User: The target is a putative redox protein from Sphaerochaeta, a regulator of disulfide bond formation.

Target sequence, possibly a single domain: MLEIDARGLSCPQPVIETKKVLDRKIEKVTVLVDNQAAYENVTRYAKAAKYEVAAEKDGDSWSLVLTKA

Starting nanobody, numbered sequentially along the chain: DVQLVESGGGLVQPGGSLRLSCAASGRTSRIKLIGWFRQAPGKEREFVVAITSSGRIHDAVSLEGRFTISRDNAKNTVYLQINSLRPEDTAVYYCASSPITSDDDIDLLGLMSYWGQGTLVTVSS

Co-folded model of the target and the binder:
Amino acid sequence: MLEIDARGLSCPQPVIETKKVLDRKIEKVTVLVDNQAAYENVTRYAKAAKYEVAAEKDGDSWSLVLTKA
Amino acid sequence: DVQLVESGGGLVQPGGSLRLSCAASGRTSRIKLIGWFRQAPGKEREFVVAITSSGRIHDAVSLEGRFTISRDNAKNTVYLQINSLRPEDTAVYYCASSPITSDDDIDLLGLMSYWGQGTLVTVSS
């Protein structure tokens, strides 16, 4: 399992960390974010990279499961 | 952000041992992977050993277990114990960390987000 803990990171760092993993064509990765902007930006980036995004909110945070399409 | 400072490098004789330290500061709760890399003169930087926040250790098989990582969470410090030193171990040793963790043995060099300045280890007779 590969996980990116991007909670507390300011823009654009959550996308930068996500890019490192998606560039390696990892089949499944979980990204943790704690703000709306990071949620939206990581989701947009992942979809542009042909990953499906399944989001689950946990309190004030999101768990974004990215699966290669 | 995370700051990493290495220390403990120096000149040692073949067969000796050395312990390097990496002190982490800043937003250390986001360190999910932290470890050691090295770069010998004229060579590319290479992975040595890393530890995840859960305690899982990744090590480079080619180093035959001579390099041991340990962690002191109270001090936000990781250590690299280097035993049975050889001239080939001469390199600048870097501490690096990432908010990314993995159960798989993947190329960890590309996952690192924060780097220290390095500490030089010279092994000569």
């Amino acid at each position: 399992m590969l996980e990116i803990d991007a909670r507390g990171l300011s823009c654009p760092q959550p996308v930068i960390e996500t890019k490192k993993v998606l560039d390696r064509k990892i089949e499944k990765v979980t990204v943790l974010v704690d703000n709306q902007a990071a949620y939206e930006n990581v989701t947009r980036y992942a979809k542009a990279a042909k990953y499906e995004v399944a989001a689950e909110k946990d309190g004030d945070s999101w768990s974004l499961v990215l699966t290669k399409a | 952000d995370v700051q990493l400072v290495e220390s403990g490098g120096g000149l040692v004789q073949p067969g000796g041992s050395l312990r390097l330290s990496c002190a982490a500061s800043g937003r250390t709760s986001r360190i999910k992977l932290i470890g050691w890399f090295r770069q010998a003169p004229g060579k590319e930087r290479e992975f040595v050993v890393a530890i995840t926040s859960s305690g899982r250790i990744h090590d480079a098989v080619s180093l035959e277990g001579r390099f041991t990582i340990s962690r002191d969470n109270a001090k936000n410090t990781v250590y690299l114990q280097i035993n049975s030193l050889r001239p080939e171990d001469t390199a600048v040793y870097y501490c690096a960390s990432s908010p990314i963790t993995s159960d798989d043995d993947i190329d960890l060099l590309g996952l690192m987000s924060y780097w220290g300045q390095g500490t030089l280890v010279t092994v000569s007779s």

Model: All structures and binding effects described here are computed predictions, and none is a measurement.

User: What does D105E do in the binder's CDR3?

Model: Asp105 has no assignable contacts, because the starting design has no reliable placement on the target. The predicted effect is neutral. Lengthening the acidic side chain by one carbon leaves the placement uncertain, and the starting design remains the reference, the best design so far.

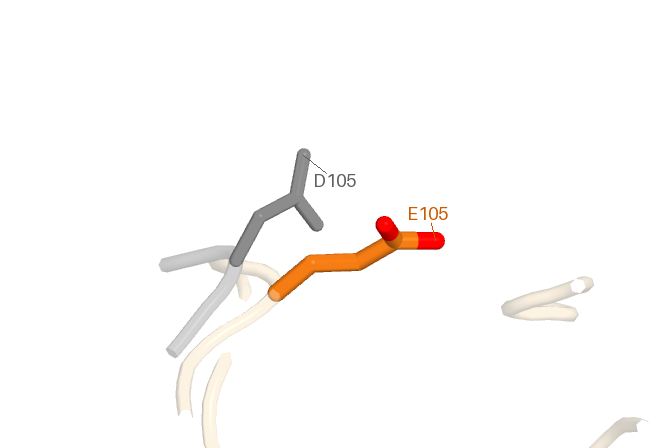
D105E, with the old side chain in gray, the new one in orange, and no target residue (otherwise blue) near enough to draw. These views use one predicted model apiece and draw its polar contacts as dashes; the text follows the consensus of the predictions, so the two can differ.

User: What about S113Y, also in CDR3?

Model: Ser113 has no established partners either. The mutant scores below the reference and still lacks a dependable pose. An aromatic ring may be too bulky here, but no contacts confirm that.

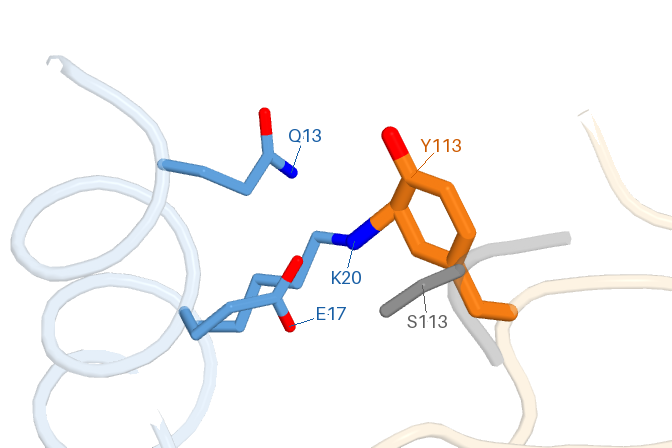
S113Y with target residues Gln13, Glu17 and Lys20.

User: And removing that side chain with S113G?

Model: This is predicted to weaken binding, with the pose again unresolved. Since both a larger and a smaller residue lose, serine's compact, polar side chain may be useful in itself.

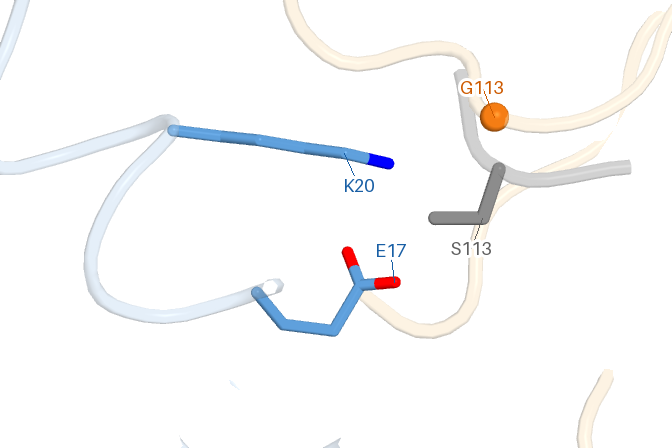
S113G beside target Glu17 and Lys20.

User: How does Y114K fare next door?

Model: What Tyr114 touches is unknown, and the predicted effect of replacing it is negative. Lysine trades an aromatic surface for a flexible positive charge, but without a settled pose the cause stays open.

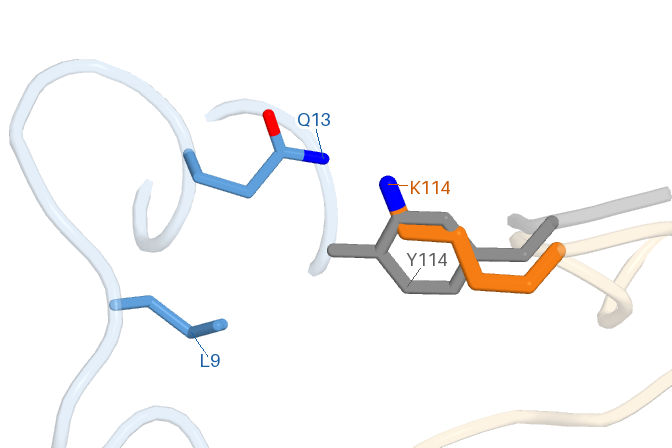
Y114K with target Leu9 and Gln13.

User: What happens with S113P?

Model: This replacement of the same serine is expected to reduce affinity, and no trustworthy pose emerges. Proline restricts the backbone and, like tyrosine and glycine, cannot place a hydroxyl close to it, which may be their shared drawback.

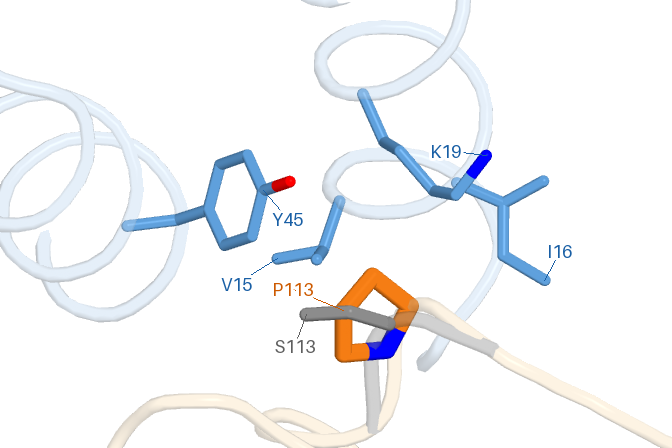
S113P, with the old binder overlaid on the new pose, near target Val15, Ile16, Lys19 and Tyr45.

User: What about S102W, earlier in CDR3?

Model: Ser102 has no defined contacts in the reference. Tryptophan scores below it, and the binder's position stays uncertain. The site may not suit a large hydrophobic group, though that is only an inference.

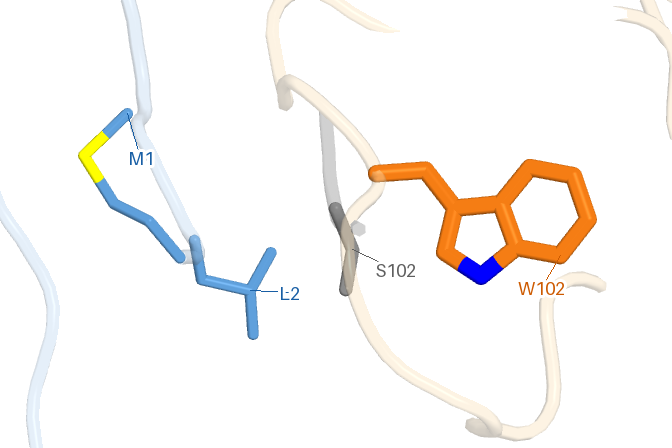
S102W beside target Met1 and Leu2.

User: And I100L in the same loop?

Model: The partners of Ile100 are undetermined, and the substitution is predicted to weaken binding. Leucine has the same size but branches farther from the backbone, so shape may matter. There is no reliable interface to check this against.

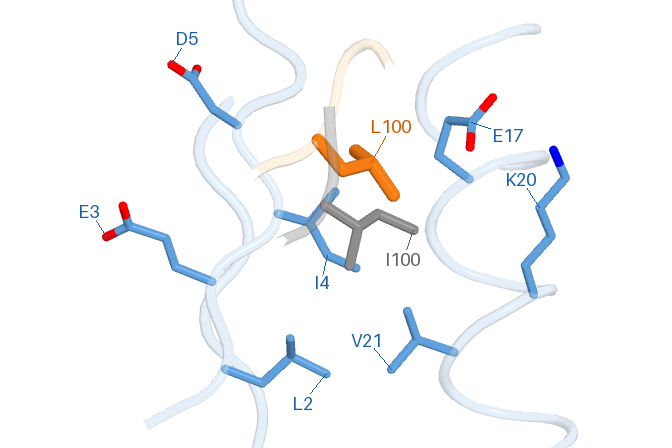
I100L among target residues including Leu2, Ile4, Lys20 and Val21.

User: What does M112E do?

Model: Met112, in CDR3, also has no assignable partners. The predicted effect is negative, and the pose remains unclear. Putting a charge in place of a nonpolar side chain could carry a desolvation cost, but contacts offer no explanation.

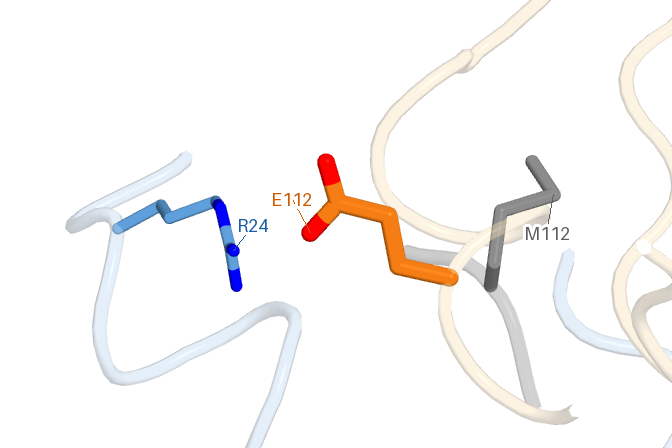
M112E with target Arg24.

User: What about I31A, in CDR1?

Model: Ile31 has no known target contacts. The mutant scores above the starting design and becomes the reference. The binder now has a defined pose, yet Ala31 makes no consistent contact with the target. The benefit is probably indirect, perhaps through how the smaller side chain lets the loops settle.

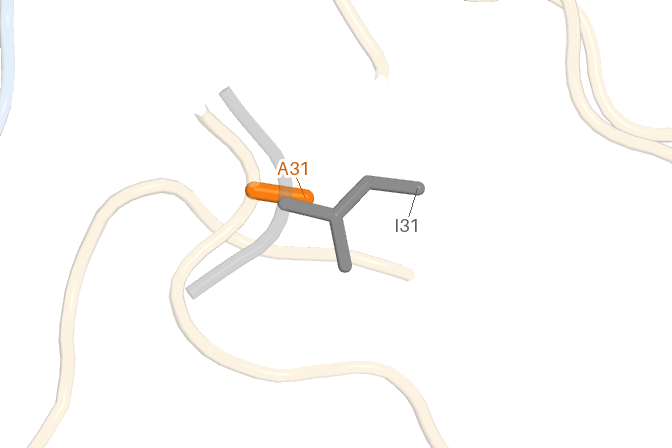
I31A, with no target residue close enough to be drawn.

User: With Ala31 in place, what does S102N do?

Model: Ser102 rests against target Leu2. The substitution is expected to enhance affinity and is carried forward. Asn102 hydrogen-bonds to the backbone of target Met1, while its own backbone pairs with that of target Glu3. Its short amide probably suits this exposed stretch of main chain better than serine or bulky tryptophan.

Other contacts rearrange too. Binder Arg30 now reaches target Gly8 and Leu9, and binder Pro99 meets target Ile4, while binder Ile100 leaves target Ile4, Lys20 and Val21.

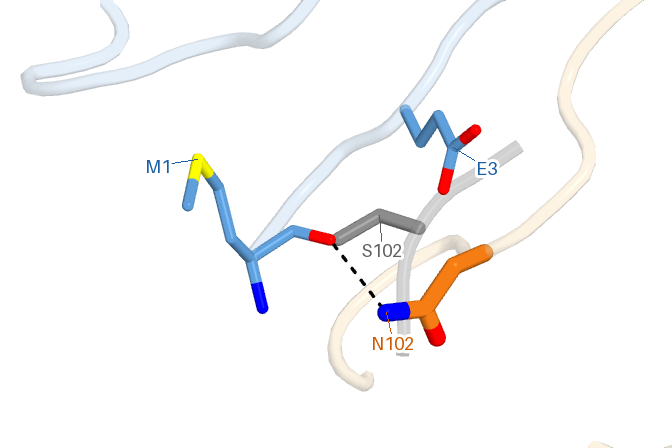
S102N, with the old binder superimposed on the new pose, beside target Met1 and Glu3.

User: How does P99T in CDR3 compare?

Model: Pro99 lies against target Ile4 and Glu17 and shares a main-chain hydrogen bond with target Asp5. The mutant scores far below the reference. Thr99 keeps that bond and the Glu17 contact but loses Ile4. Proline's ring likely provides both a nonpolar fit and a backbone rigidity that threonine cannot match.

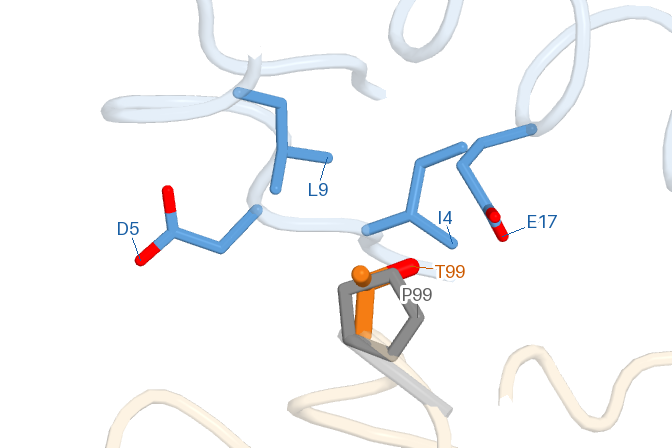
P99T with target Ile4, Asp5, Leu9 and Glu17.

User: What about N102L?

Model: Asn102 bonds to the target backbone at Met1 and Glu3. Leucine is predicted to weaken binding greatly, and the binder no longer has a dependable pose. Leucine is similar in size, but its side chain cannot form hydrogen bonds. Together with the tryptophan result, this suggests that the position needs a small polar residue.

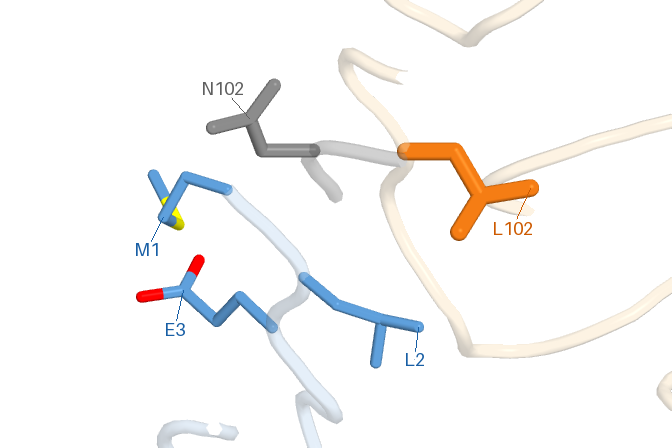
N102L alongside target Met1, Leu2 and Glu3.

User: And D107S, farther along CDR3?

Model: Asp107 uses its backbone to hydrogen-bond to target Arg24. The predicted effect is strongly negative. Ser107 keeps that bond, but the pose shifts. Binder Arg30 loses target Gly8 and Leu9, and binder Asn102 loses its bond to target Met1. New contacts from binder Arg27 to target Gly8 and binder Ile100 to target Val21 apparently fail to compensate. The carboxylate may support the loop's shape or complement the nearby positive charge.

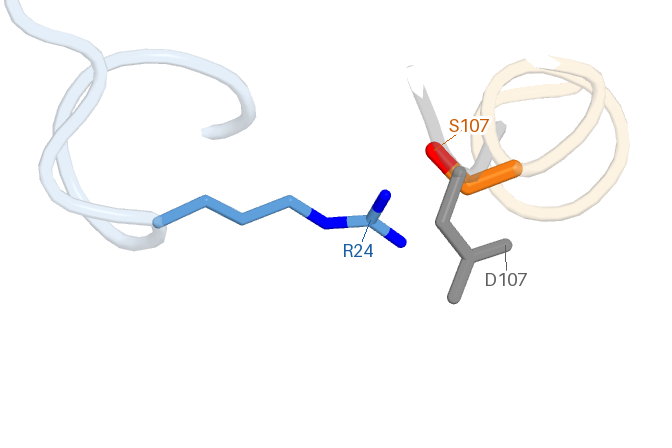
D107S next to target Arg24.

User: What does R30S do in CDR1?

Model: Arg30 hydrogen-bonds to the backbone of target Gly8 and leans on target Leu9. The substitution is predicted to strengthen binding, so it joins the reference. Ser30 only grazes Leu9, while binder Leu111 gains contact with target Arg24. The local contacts do not explain the gain. Possibly, immobilizing and desolvating a long, charged side chain costs more than its interactions return.

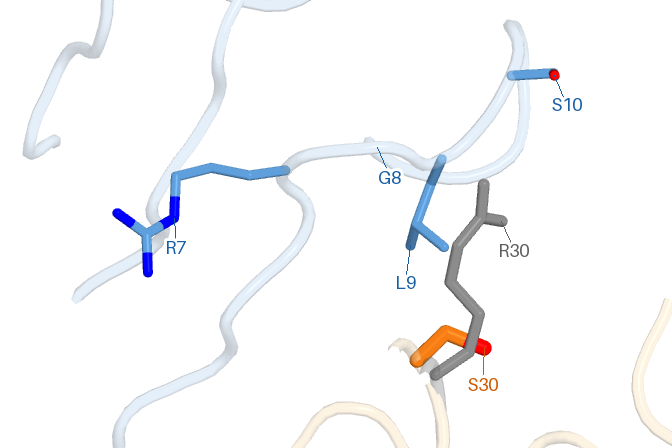
R30S near target Arg7, Gly8, Leu9 and Ser10.

User: How about I106P in CDR3?

Model: Ile106 makes a hydrophobic contact with target Leu2. Proline is expected to reduce affinity sharply. Pro106 has no lasting target contact, and the losses spread: binder Pro99 leaves target Ile4, binder Ile100 leaves target Leu2, and binder Asn102 loses its backbone pairing with target Glu3. Asn102 now touches Leu2, and binder Arg27 touches target Gly8. Proline probably both removes a nonpolar anchor and distorts the loop.

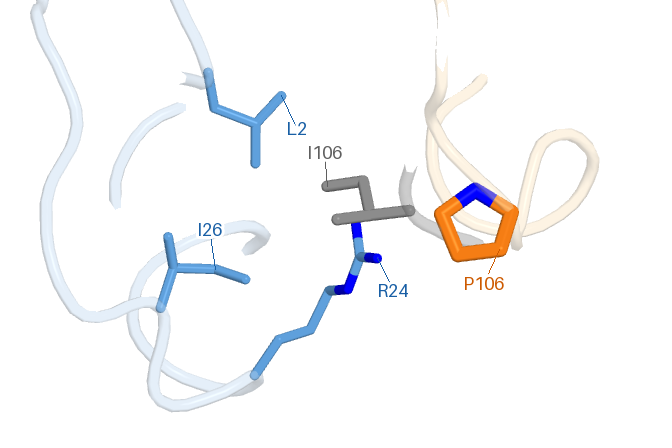
I106P with target Leu2, Arg24 and Ile26.

User: What is the effect of P99K?

Model: In the current reference, Pro99 nestles among target Ile4, Leu9 and Glu17, with its backbone bonded to target Asp5. Lysine scores far below proline and leaves the pose unresolved. Although a positive charge could in principle pair with Glu17, a long, flexible side chain seems poorly matched to this partly hydrophobic site.

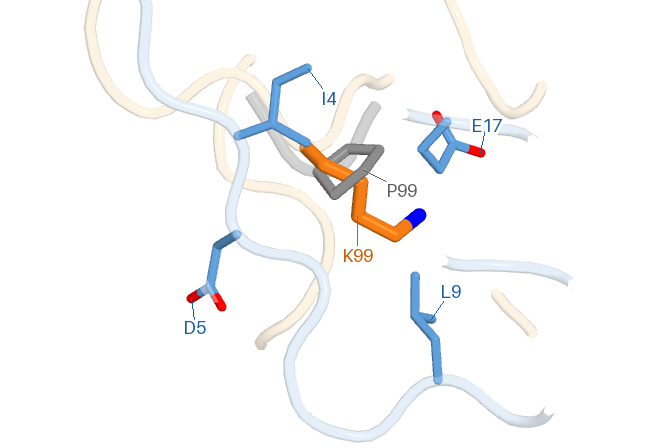
P99K amid target Ile4, Asp5, Leu9 and Glu17.

User: And the opposite charge, P99E?

Model: Starting from the same Pro99 contacts, the predicted effect is again strongly negative. Glu99 retains the backbone bond to target Asp5 and touches target Leu9 and Glu17, but loses Ile4. Repulsion from Glu17 may contribute. However, neutral, positive and negative replacements all fare badly, so loss of the proline ring is the likelier common cause.

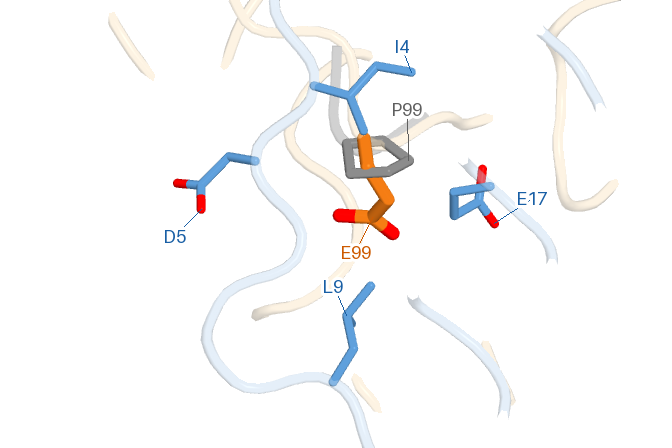
P99E shown with target Ile4, Asp5, Leu9 and Glu17.

User: What does G110L do in CDR3?

Model: Gly110 only brushes target Lys20 and Arg24. Leucine is expected to enhance affinity, and the mutant becomes the reference. Leu110 lies against Arg24, while binder Leu111 gives up its contact with that residue. Arginine has a nonpolar stem beneath its charged tip, and leucine can plausibly cover it where glycine has no side chain to offer.

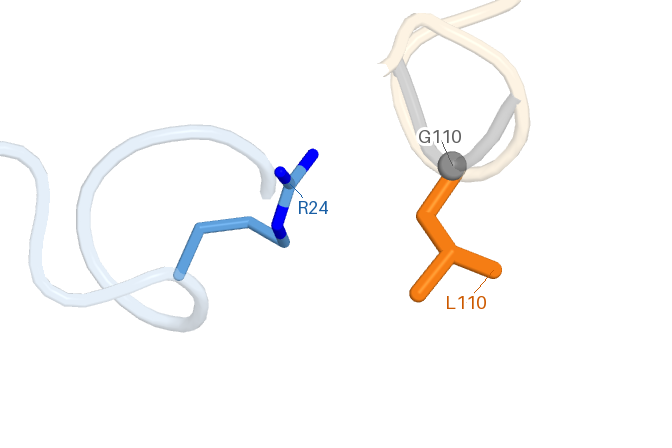
G110L beside target Arg24.

User: Which design is best overall?

Model: The one carrying R30S+I31A+S102N+G110L. It scores far above the starting design and has a confidently predicted interface.

Its sequence is: DVQLVESGGGLVQPGGSLRLSCAASGRTSSAKLIGWFRQAPGKEREFVVAITSSGRIHDAVSLEGRFTISRDNAKNTVYLQINSLRPEDTAVYYCASSPITNDDDIDLLLLMSYWGQGTLVTVSS

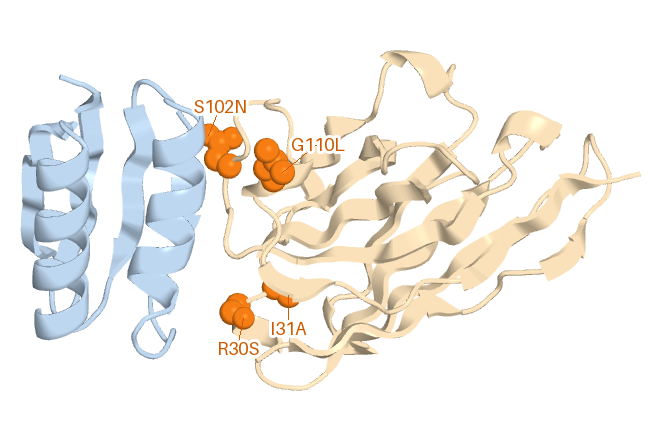
The whole final complex, with the target in pale blue, the binder in pale orange and the side chains that differ from the start as orange spheres.

User: What does this target want from a binder?

Model: The predictions favor a CDR3 that engages both the target's N-terminal strand and a helix. Along the strand, binder Pro99 pairs its backbone with target Asp5, and binder Thr101 and Asn102 do so with target Glu3. Position 99 favors proline, fitted against target Ile4, Leu9 and Glu17. Position 102 favors a short amide that reaches the backbone of target Met1. Hydrophobic binder residues Ile100 and Ile106 cover target Leu2, and Lys32 from CDR1 forms a salt bridge with target Asp5.

On the helix, the predictions favor nonpolar side chains, with binder Leu110 against target Arg24 and binder Leu111 against target Lys20 and Val21. The backbones of binder Asp107 and Met112 hydrogen-bond to Arg24 and Lys20, respectively. Binder Ser113 bonds to target Glu17 and Lys20, consistent with its preference for a small hydroxyl side chain.

In CDR1, small residues are favored at 30 and 31, even though they make little or no target contact. The changes to avoid are replacing Pro99 or Ser113, putting a hydrophobic residue at 102 or proline at 106, and trading Asp107 for serine. As Asp107 suggests, a side chain can matter to predicted binding even when the residue's bond to the target comes from its backbone.